Q: What surface of the target does the binder cover?

A: The target is a bacterial acylphosphatase, and the binder, a nanobody, covers a helix, a neighbouring strand and nearby loops. All structures here are predictions, and changes in binding are computed from them rather than measured.

Q: These are the sequences, numbered sequentially along each chain rather than by an antibody scheme.

Target: MAKRLRLHGRVQGVFCRAYCSQYARLLKIHGAASNLADGTVQVFLNIDDPEMIRRYVSYLINNPKDFTFYGRIESVEEDDYSGSITGDYQF

Starting binder: DVQLVESGGGLVQPGGSLRLSCAASESLSKSWFLAWYRQGPGEQRELVAVISGMDVTDYADSVKGRFTISRDNAKNMVYLLMSNLRPEDTAVYYCNRLDAEPWGQGTQVTVSS

Predicted complex (target, then binder):
């Protein structure tokens, strides 16, 4: 069982997908990130651990490692996901 | 640690083109995001282009449509093809893994008539 996140805010054209990948790699989470046509960024996480998902989202919002990101995440939606994990920025 | 060495910079007129090269001391991992940065006089270093291990690219708005990043894993090379150059593109250009240290010496690009 995987998790699907949708990031809202100023998240396209600001290196957000690479940013998401940097934190996923830091936390040893596999997945993928993609830009969606509605202006959001979709992130698949191949984990089923609520504590790690919460930590990942917290790191994206707080950026404790000061990774390059020129945008702002204003909200995050979470849904369960059971399909193939694909995306442009795989991690 | 991988060493990344930039080359290909020079003096070019506005509207001109250059291709920068970045040679890696070892095989490029498909898990690495590779990037070009630049730093103009008195400015902070800024990210201008990123390429993923699946060859997906992203660009700063200021260079989008004019610059193309690519990678050749067989040759351990990263490239930045710059076209329609403007004086504002004058900077030292650096190649690195995204958000990694240390930095190389960079390669100077000067766009002037």
């Amino acid at each position: 069982m995987a998790k699907r996140l949708r990031l809202h805010g100023r998240v396209q054209g600001v290196f957000c997908r690479a940013y998401c990948s940097q934190y996923a790699r830091l936390l040893k989470i596999h997945g993928a990130a993609s830009n969606l046509a509605d202006g959001t960024v979709q992130v698949f996480l191949n984990i089923d651990d609520p504590e790690m998902i919460r930590r990942y989202v917290s790191y994206l919002i707080n950026n404790p490692k000061d990774f390059t990101f020129y945008g702002r995440i204003e909200s995050v939606e979470e849904d369960d996901y059971s399909g193939s994990i694909t995306g442009d920025y795989q991690f | 640690d991988v060493q990344l060495v930039e080359s290909g910079g020079g003096l070019v007129q506005p509207g001109g083109s250059l291709r920068l090269s970045c040679a890696a001391s070892e095989s490029l991992s498909k898990s690495w995001f590779l990037a070009w940065y630049r730093q103009g006089p008195g400015e902070q270093r800024e990210l201008v282009a990123v390429i993923s291990g699946m060859d997906v690219t992203d660009y700063a708005d200021s260079v989008k449509g004019r610059f193309t990043i690519s990678r050749d894993n067989a040759k351990n090379m990263v490239y930045l093809l710059m076209s329609n150059l403007r004086p504002e593109d004058t900077a030292v250009y650096y190649c690195n893994r995204l958000d990694a240290e240390p930095w190389g010496q960079g390669t100077q690009v000067t766009v002037s008539s």

Where do they meet?

A: The target's helix presents R17, A18, S21, Q22 and R25, its strand runs from D88 to F91, and its loops supply F15, F67, T68 and Y70. Each design alters the template, meaning the best binder so far.

Q: Does Y59->W, in the binder's CDR2, strengthen its hold on the target?

A: No, predicted binding gets much weaker. Y59 only grazes the target's F15, and with tryptophan no reliable pose emerges. The larger ring may be hard to accommodate, but so faint a contact explains little.

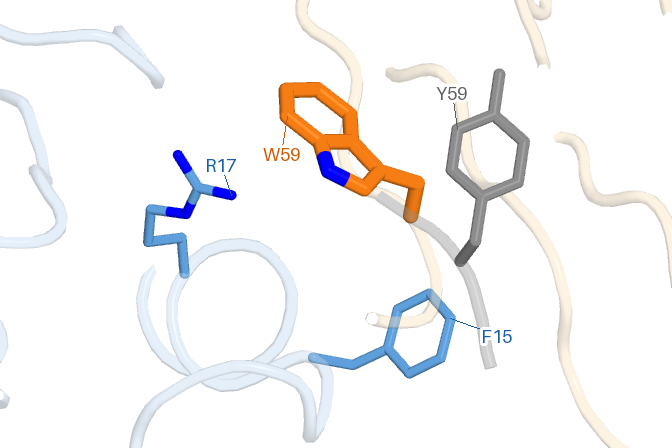
Y59->W is shown near F15 and R17, with the old side chain gray, the new one orange and target residues blue, as in all the close-ups. Here and below, any dashes link polar atoms that lie close in one sampled model; the discussion ignores those that don't recur across predictions.

Q: Does the S52->H variant, also in CDR2, hold on as well as before?

A: No, it is predicted to hold on far less well. The small serine rests against the target's Y89, whereas the histidine design has no dependable pose. A ring may be too bulky beside the strand.

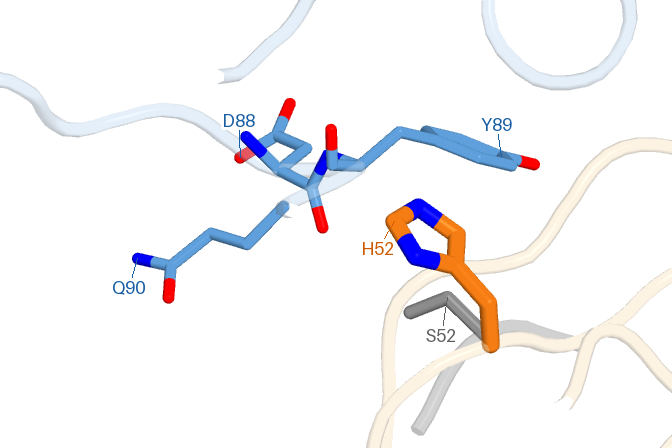
S52->H is shown near the target's D88, Y89 and Q90, with the variant laid onto the template's pose.

Q: Does the V50->W variant bind less well than the template?

A: Yes, far less well in the prediction. V50, in CDR2, sits against the target's F15. Tryptophan keeps the hydrophobic character but leaves the pose uncertain, perhaps because it needs much more room.

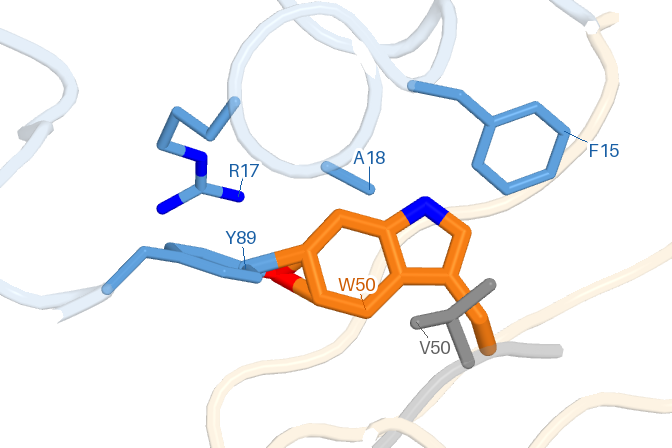
V50->W is shown near the target's F15, R17, A18 and Y89.

Q: So if I introduce D99->F in CDR3, does binding go down?

A: Yes, computed binding drops sharply. D99 hydrogen-bonds to the target's Q22 and to both the side chain and backbone of T68, while lying against F67. Phenylalanine's ring cannot make those bonds, which may be why no convincing pose appears.

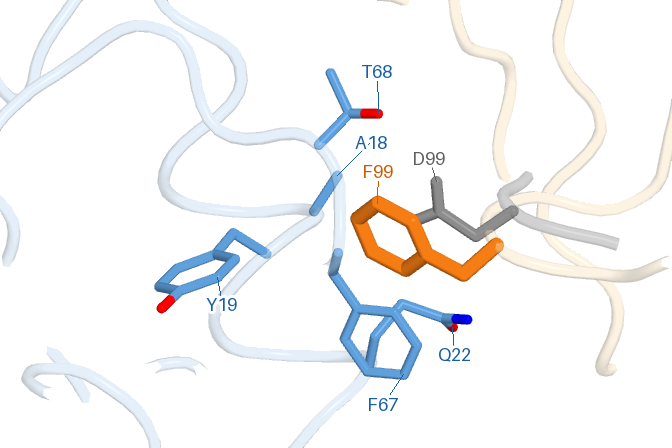
D99->F is shown near the target's A18, Y19, Q22, F67 and T68.

Q: Say whether W32->D in CDR1, together with S52->N, raises binding.

A: It does in the prediction, and this design becomes the template. N52 keeps serine's contact with the target's Y89 and adds a hydrogen bond to the backbone of Q90. Position 32 only brushes the target's R25 before and after, though aspartate's charge suits an arginine.

Elsewhere, the binder's F33 shifts from A18 and Y89 to Q22 and R25, its M54 meets Q90, and its V56 leaves D88. The new bond is a plausible benefit, but neither substitution can be credited alone.

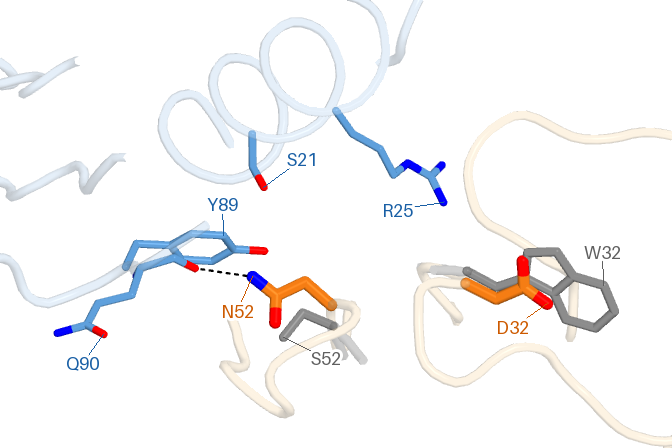
W32->D and S52->N are shown near the target's S21, R25, Y89 and Q90, with the old binder laid onto the new pose.

Q: Does L98->F, in CDR3, strengthen the hold?

A: No, modelled binding gets weaker. Leucine lies against the target's Q22, and phenylalanine extends that contact to A18 and T68. The binder's D32 gains a salt bridge with R25, but its D99 loses the hydrogen bond to Q22. The ring may disturb the local fit despite touching more of the target.

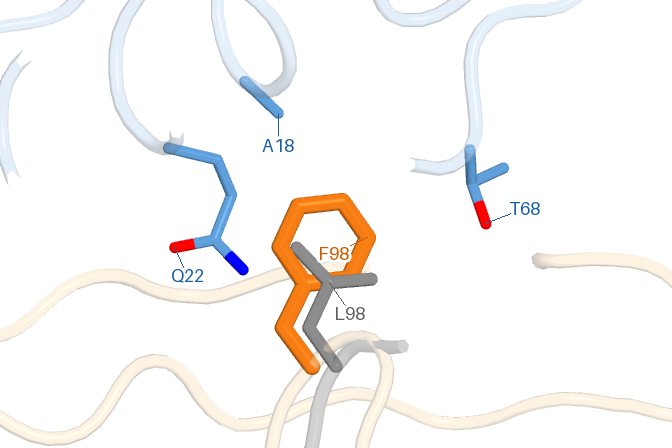
L98->F is shown near the target's A18, Q22 and T68.

Q: With V56->S in CDR2, does the binder still hold on as well?

A: Yes, and it is predicted to hold on better, so S56 joins the template. Serine keeps valine's contact with the target's Y89 and adds a hydrogen bond to the Q90 backbone, which valine's side chain cannot offer. The binder also gains hydrogen bonds from S31 to R25 and from N52 to S21, and its D58 settles against Y89. A small polar group seems to suit this exposed stretch of backbone.

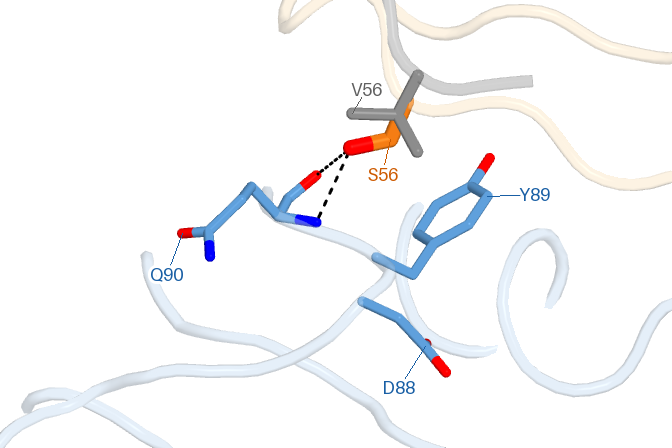
V56->S is shown near the target's D88, Y89 and Q90.

Q: Does the V50->L variant bind less well than the template?

A: Yes, it is expected to bind far less well. Leucine retains the target's F15 and also reaches A18 and Y89, while the binder's D58 loses its contact with Y89. Taken with the tryptophan result, this suggests a space that fits valine and little more.

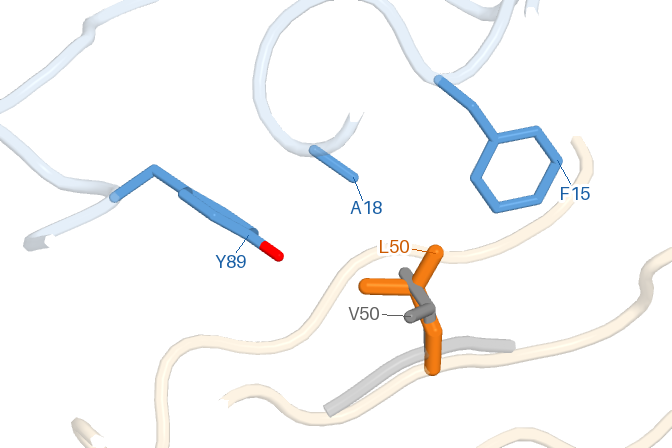
V50->L is shown near the target's F15, A18 and Y89.

Q: If I introduce L98->V, does binding go down?

A: Yes, predicted binding drops. The shorter valine hardly reaches the target's Q22, where leucine sits snugly, and the binder loses hydrogen bonds from D99 to Q22 and from S31 to R25. With both a larger and a smaller residue faring worse, leucine's size and shape appear to matter.

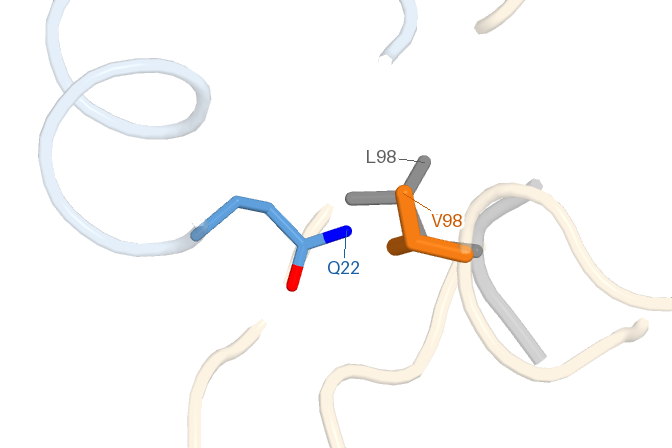
L98->V is shown near the target's Q22.

Q: Say whether S31->D, in CDR1, raises binding.

A: It doesn't; computed binding is about flat, and the template keeps serine. S31 hydrogen-bonds to the target's R25 through both backbone and side chain. Aspartate retains only the backbone bond and forms no salt bridge, so serine's side-chain bond looks dispensable.

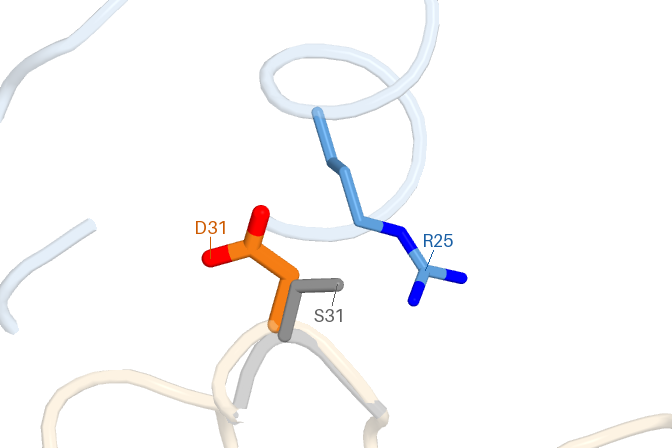
S31->D is shown near the target's R25.

Q: Does F33->P, in CDR1, strengthen the hold?

A: Yes, it strengthens predicted binding and is carried forward. Phenylalanine lies across the target's S21, Q22 and R25, whereas proline meets only R25. The binder's D32 now forms a salt bridge with R25, and its L98 backbone hydrogen-bonds to Q22. Against that, the hydrogen bonds from S31's side chain to R25 and from N52 to S21 go, as does D99's packing against T68. Removing the large ring may let the loops sit better on the helix.

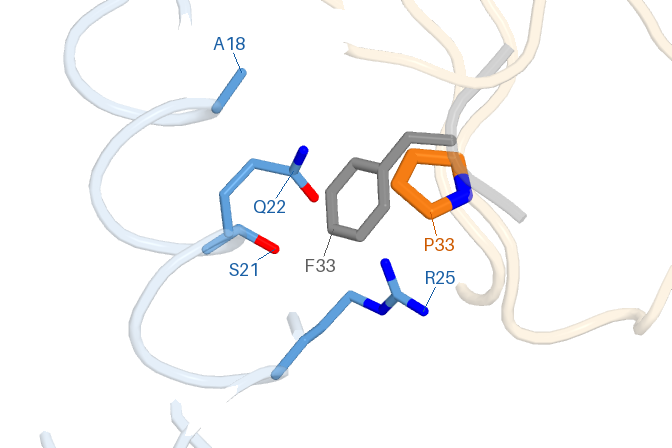
F33->P is shown near the target's A18, S21, Q22 and R25.

Q: Does a design with N52->R and Y59->S hold on as well as before?

A: No, it is modelled to hold on far less well, with no trustworthy pose. In the template, N52 touches the target's Y89 and bonds to the Q90 backbone, while Y59 skims F15. A long, charged arginine at the closer contact is the likelier cause, but the pair cannot be separated.

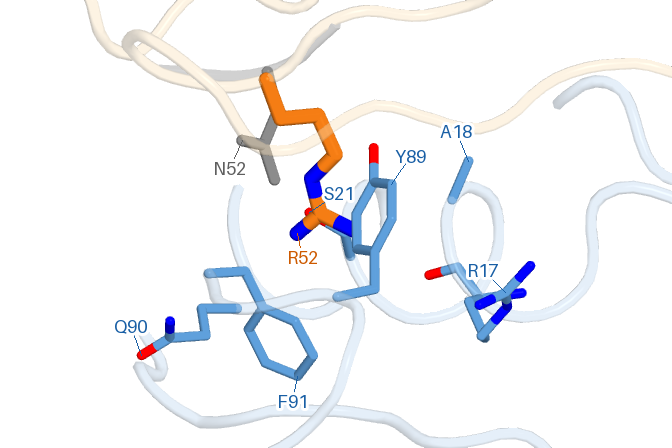
N52->R is shown near the target's R17, A18, S21, Y89, Q90 and F91, with the variant laid onto the template's pose.

Q: Does the variant with S56->Y and Y59->N bind less well than the template?

A: No, it is predicted to bind about as well, and the template stays. Tyrosine gives up serine's hydrogen bond to the target's Q90 backbone but spreads over D88, Y89 and Q90, so packing may compensate. N59 remains at the fringe of F15, and the binder's K64 is no longer near the like-charged R17. The two substitutions could also offset each other.

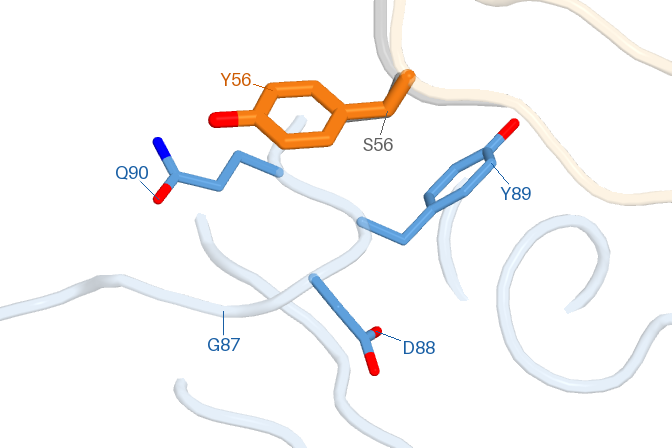
S56->Y is shown near the target's G87, D88, Y89 and Q90.

Q: If I introduce N52->R with S56->G, does binding go down?

A: Yes, it falls steeply in the prediction, and the pose is unresolved. The design replaces both side chains that touch the target's Y89 and bond to the Q90 backbone. Arginine is common to this design and the Y59->S one, which casts suspicion on it, though glycine may contribute.

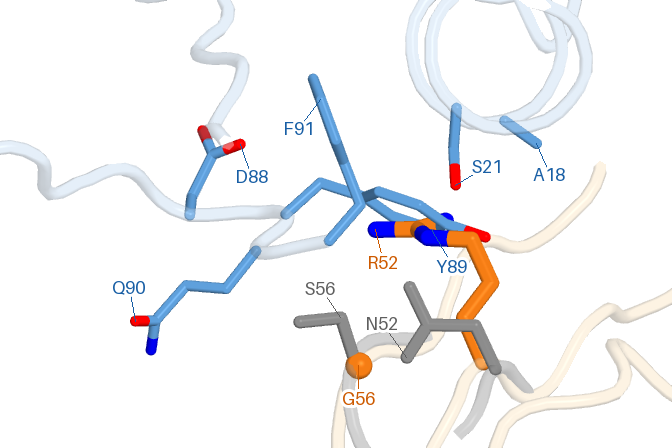
N52->R and S56->G are shown near the target's A18, S21, D88, Y89, Q90 and F91, with the variant laid onto the template's pose.

Q: Say whether P33->S raises binding.

A: It doesn't; modelled binding is roughly level, and proline stays. Serine loses proline's contact with the target's R25 and only grazes Q22. This suggests that the earlier gain owes more to removing phenylalanine than to proline's rigidity.

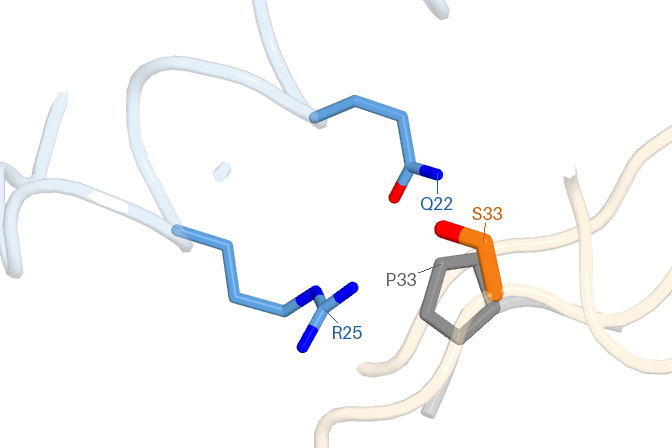
P33->S is shown near the target's Q22 and R25.

Q: Does D99->N strengthen the hold?

A: No, predicted binding stays roughly where it is, and the template keeps aspartate. Asparagine preserves the hydrogen bonds to the target's T68 and the contact with F67. The bond to Q22 goes, as does the contact between the binder's M54 and F91. Polar bonding to T68 seems more important than charge. Losing the Q22 bond is also unlikely to explain the position 98 results on its own.

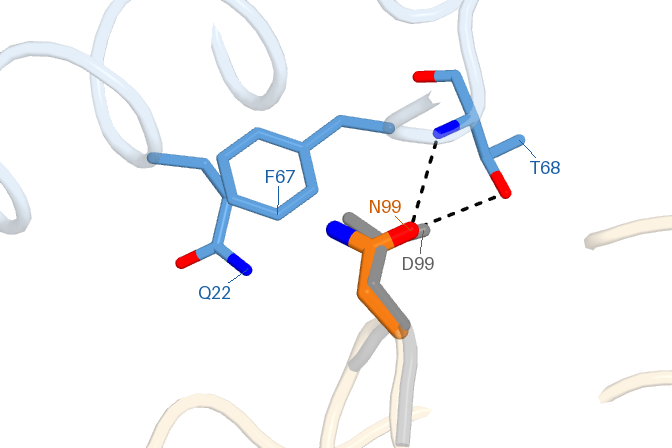
D99->N is shown near the target's Q22, F67 and T68.

Q: Which design is best overall?

A: The one carrying W32->D, F33->P, S52->N and V56->S. It has a confidently modelled interface and is predicted to bind far better than the starting binder.

Final binder: DVQLVESGGGLVQPGGSLRLSCAASESLSKSDPLAWYRQGPGEQRELVAVINGMDSTDYADSVKGRFTISRDNAKNMVYLLMSNLRPEDTAVYYCNRLDAEPWGQGTQVTVSS

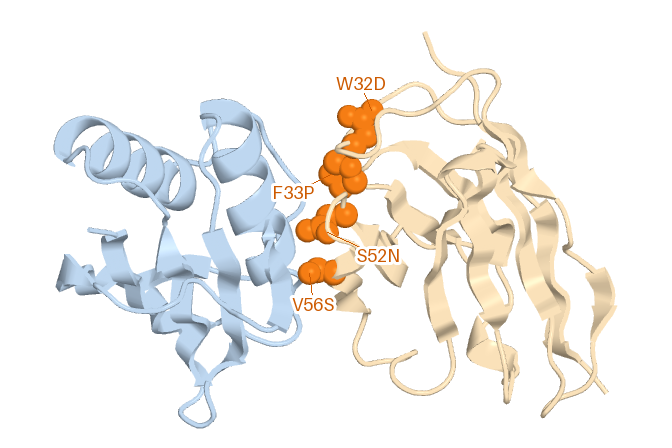
The final complex is shown with the target pale blue, the binder pale orange and the side chains that differ from the start as orange spheres.

Q: What does this target want from a binder?

A: The predictions favor a compact hydrophobic fit around the target's F15, with valine at binder position 50. The binder's L47 and A60 also meet F15, and its D58 pairs with R17, though none of these three is varied. Along the target's Y89 and Q90, the favored arrangement is asparagine at 52 and serine at 56, both bonding to backbone, while tyrosine at 56 is tolerated alongside N59.

On the helix, the predictions favor a small residue at binder position 33 and leucine at 98 against the target's Q22, with D32 placed to pair with R25. Position 99 suits aspartate or asparagine, bonding to the target's T68.

They argue against larger residues at 50, histidine and probably arginine at 52, tryptophan at 59, phenylalanine or valine at 98, and phenylalanine at 99. On this surface, well-fitted side chains with polar partners tend to fare better than added bulk.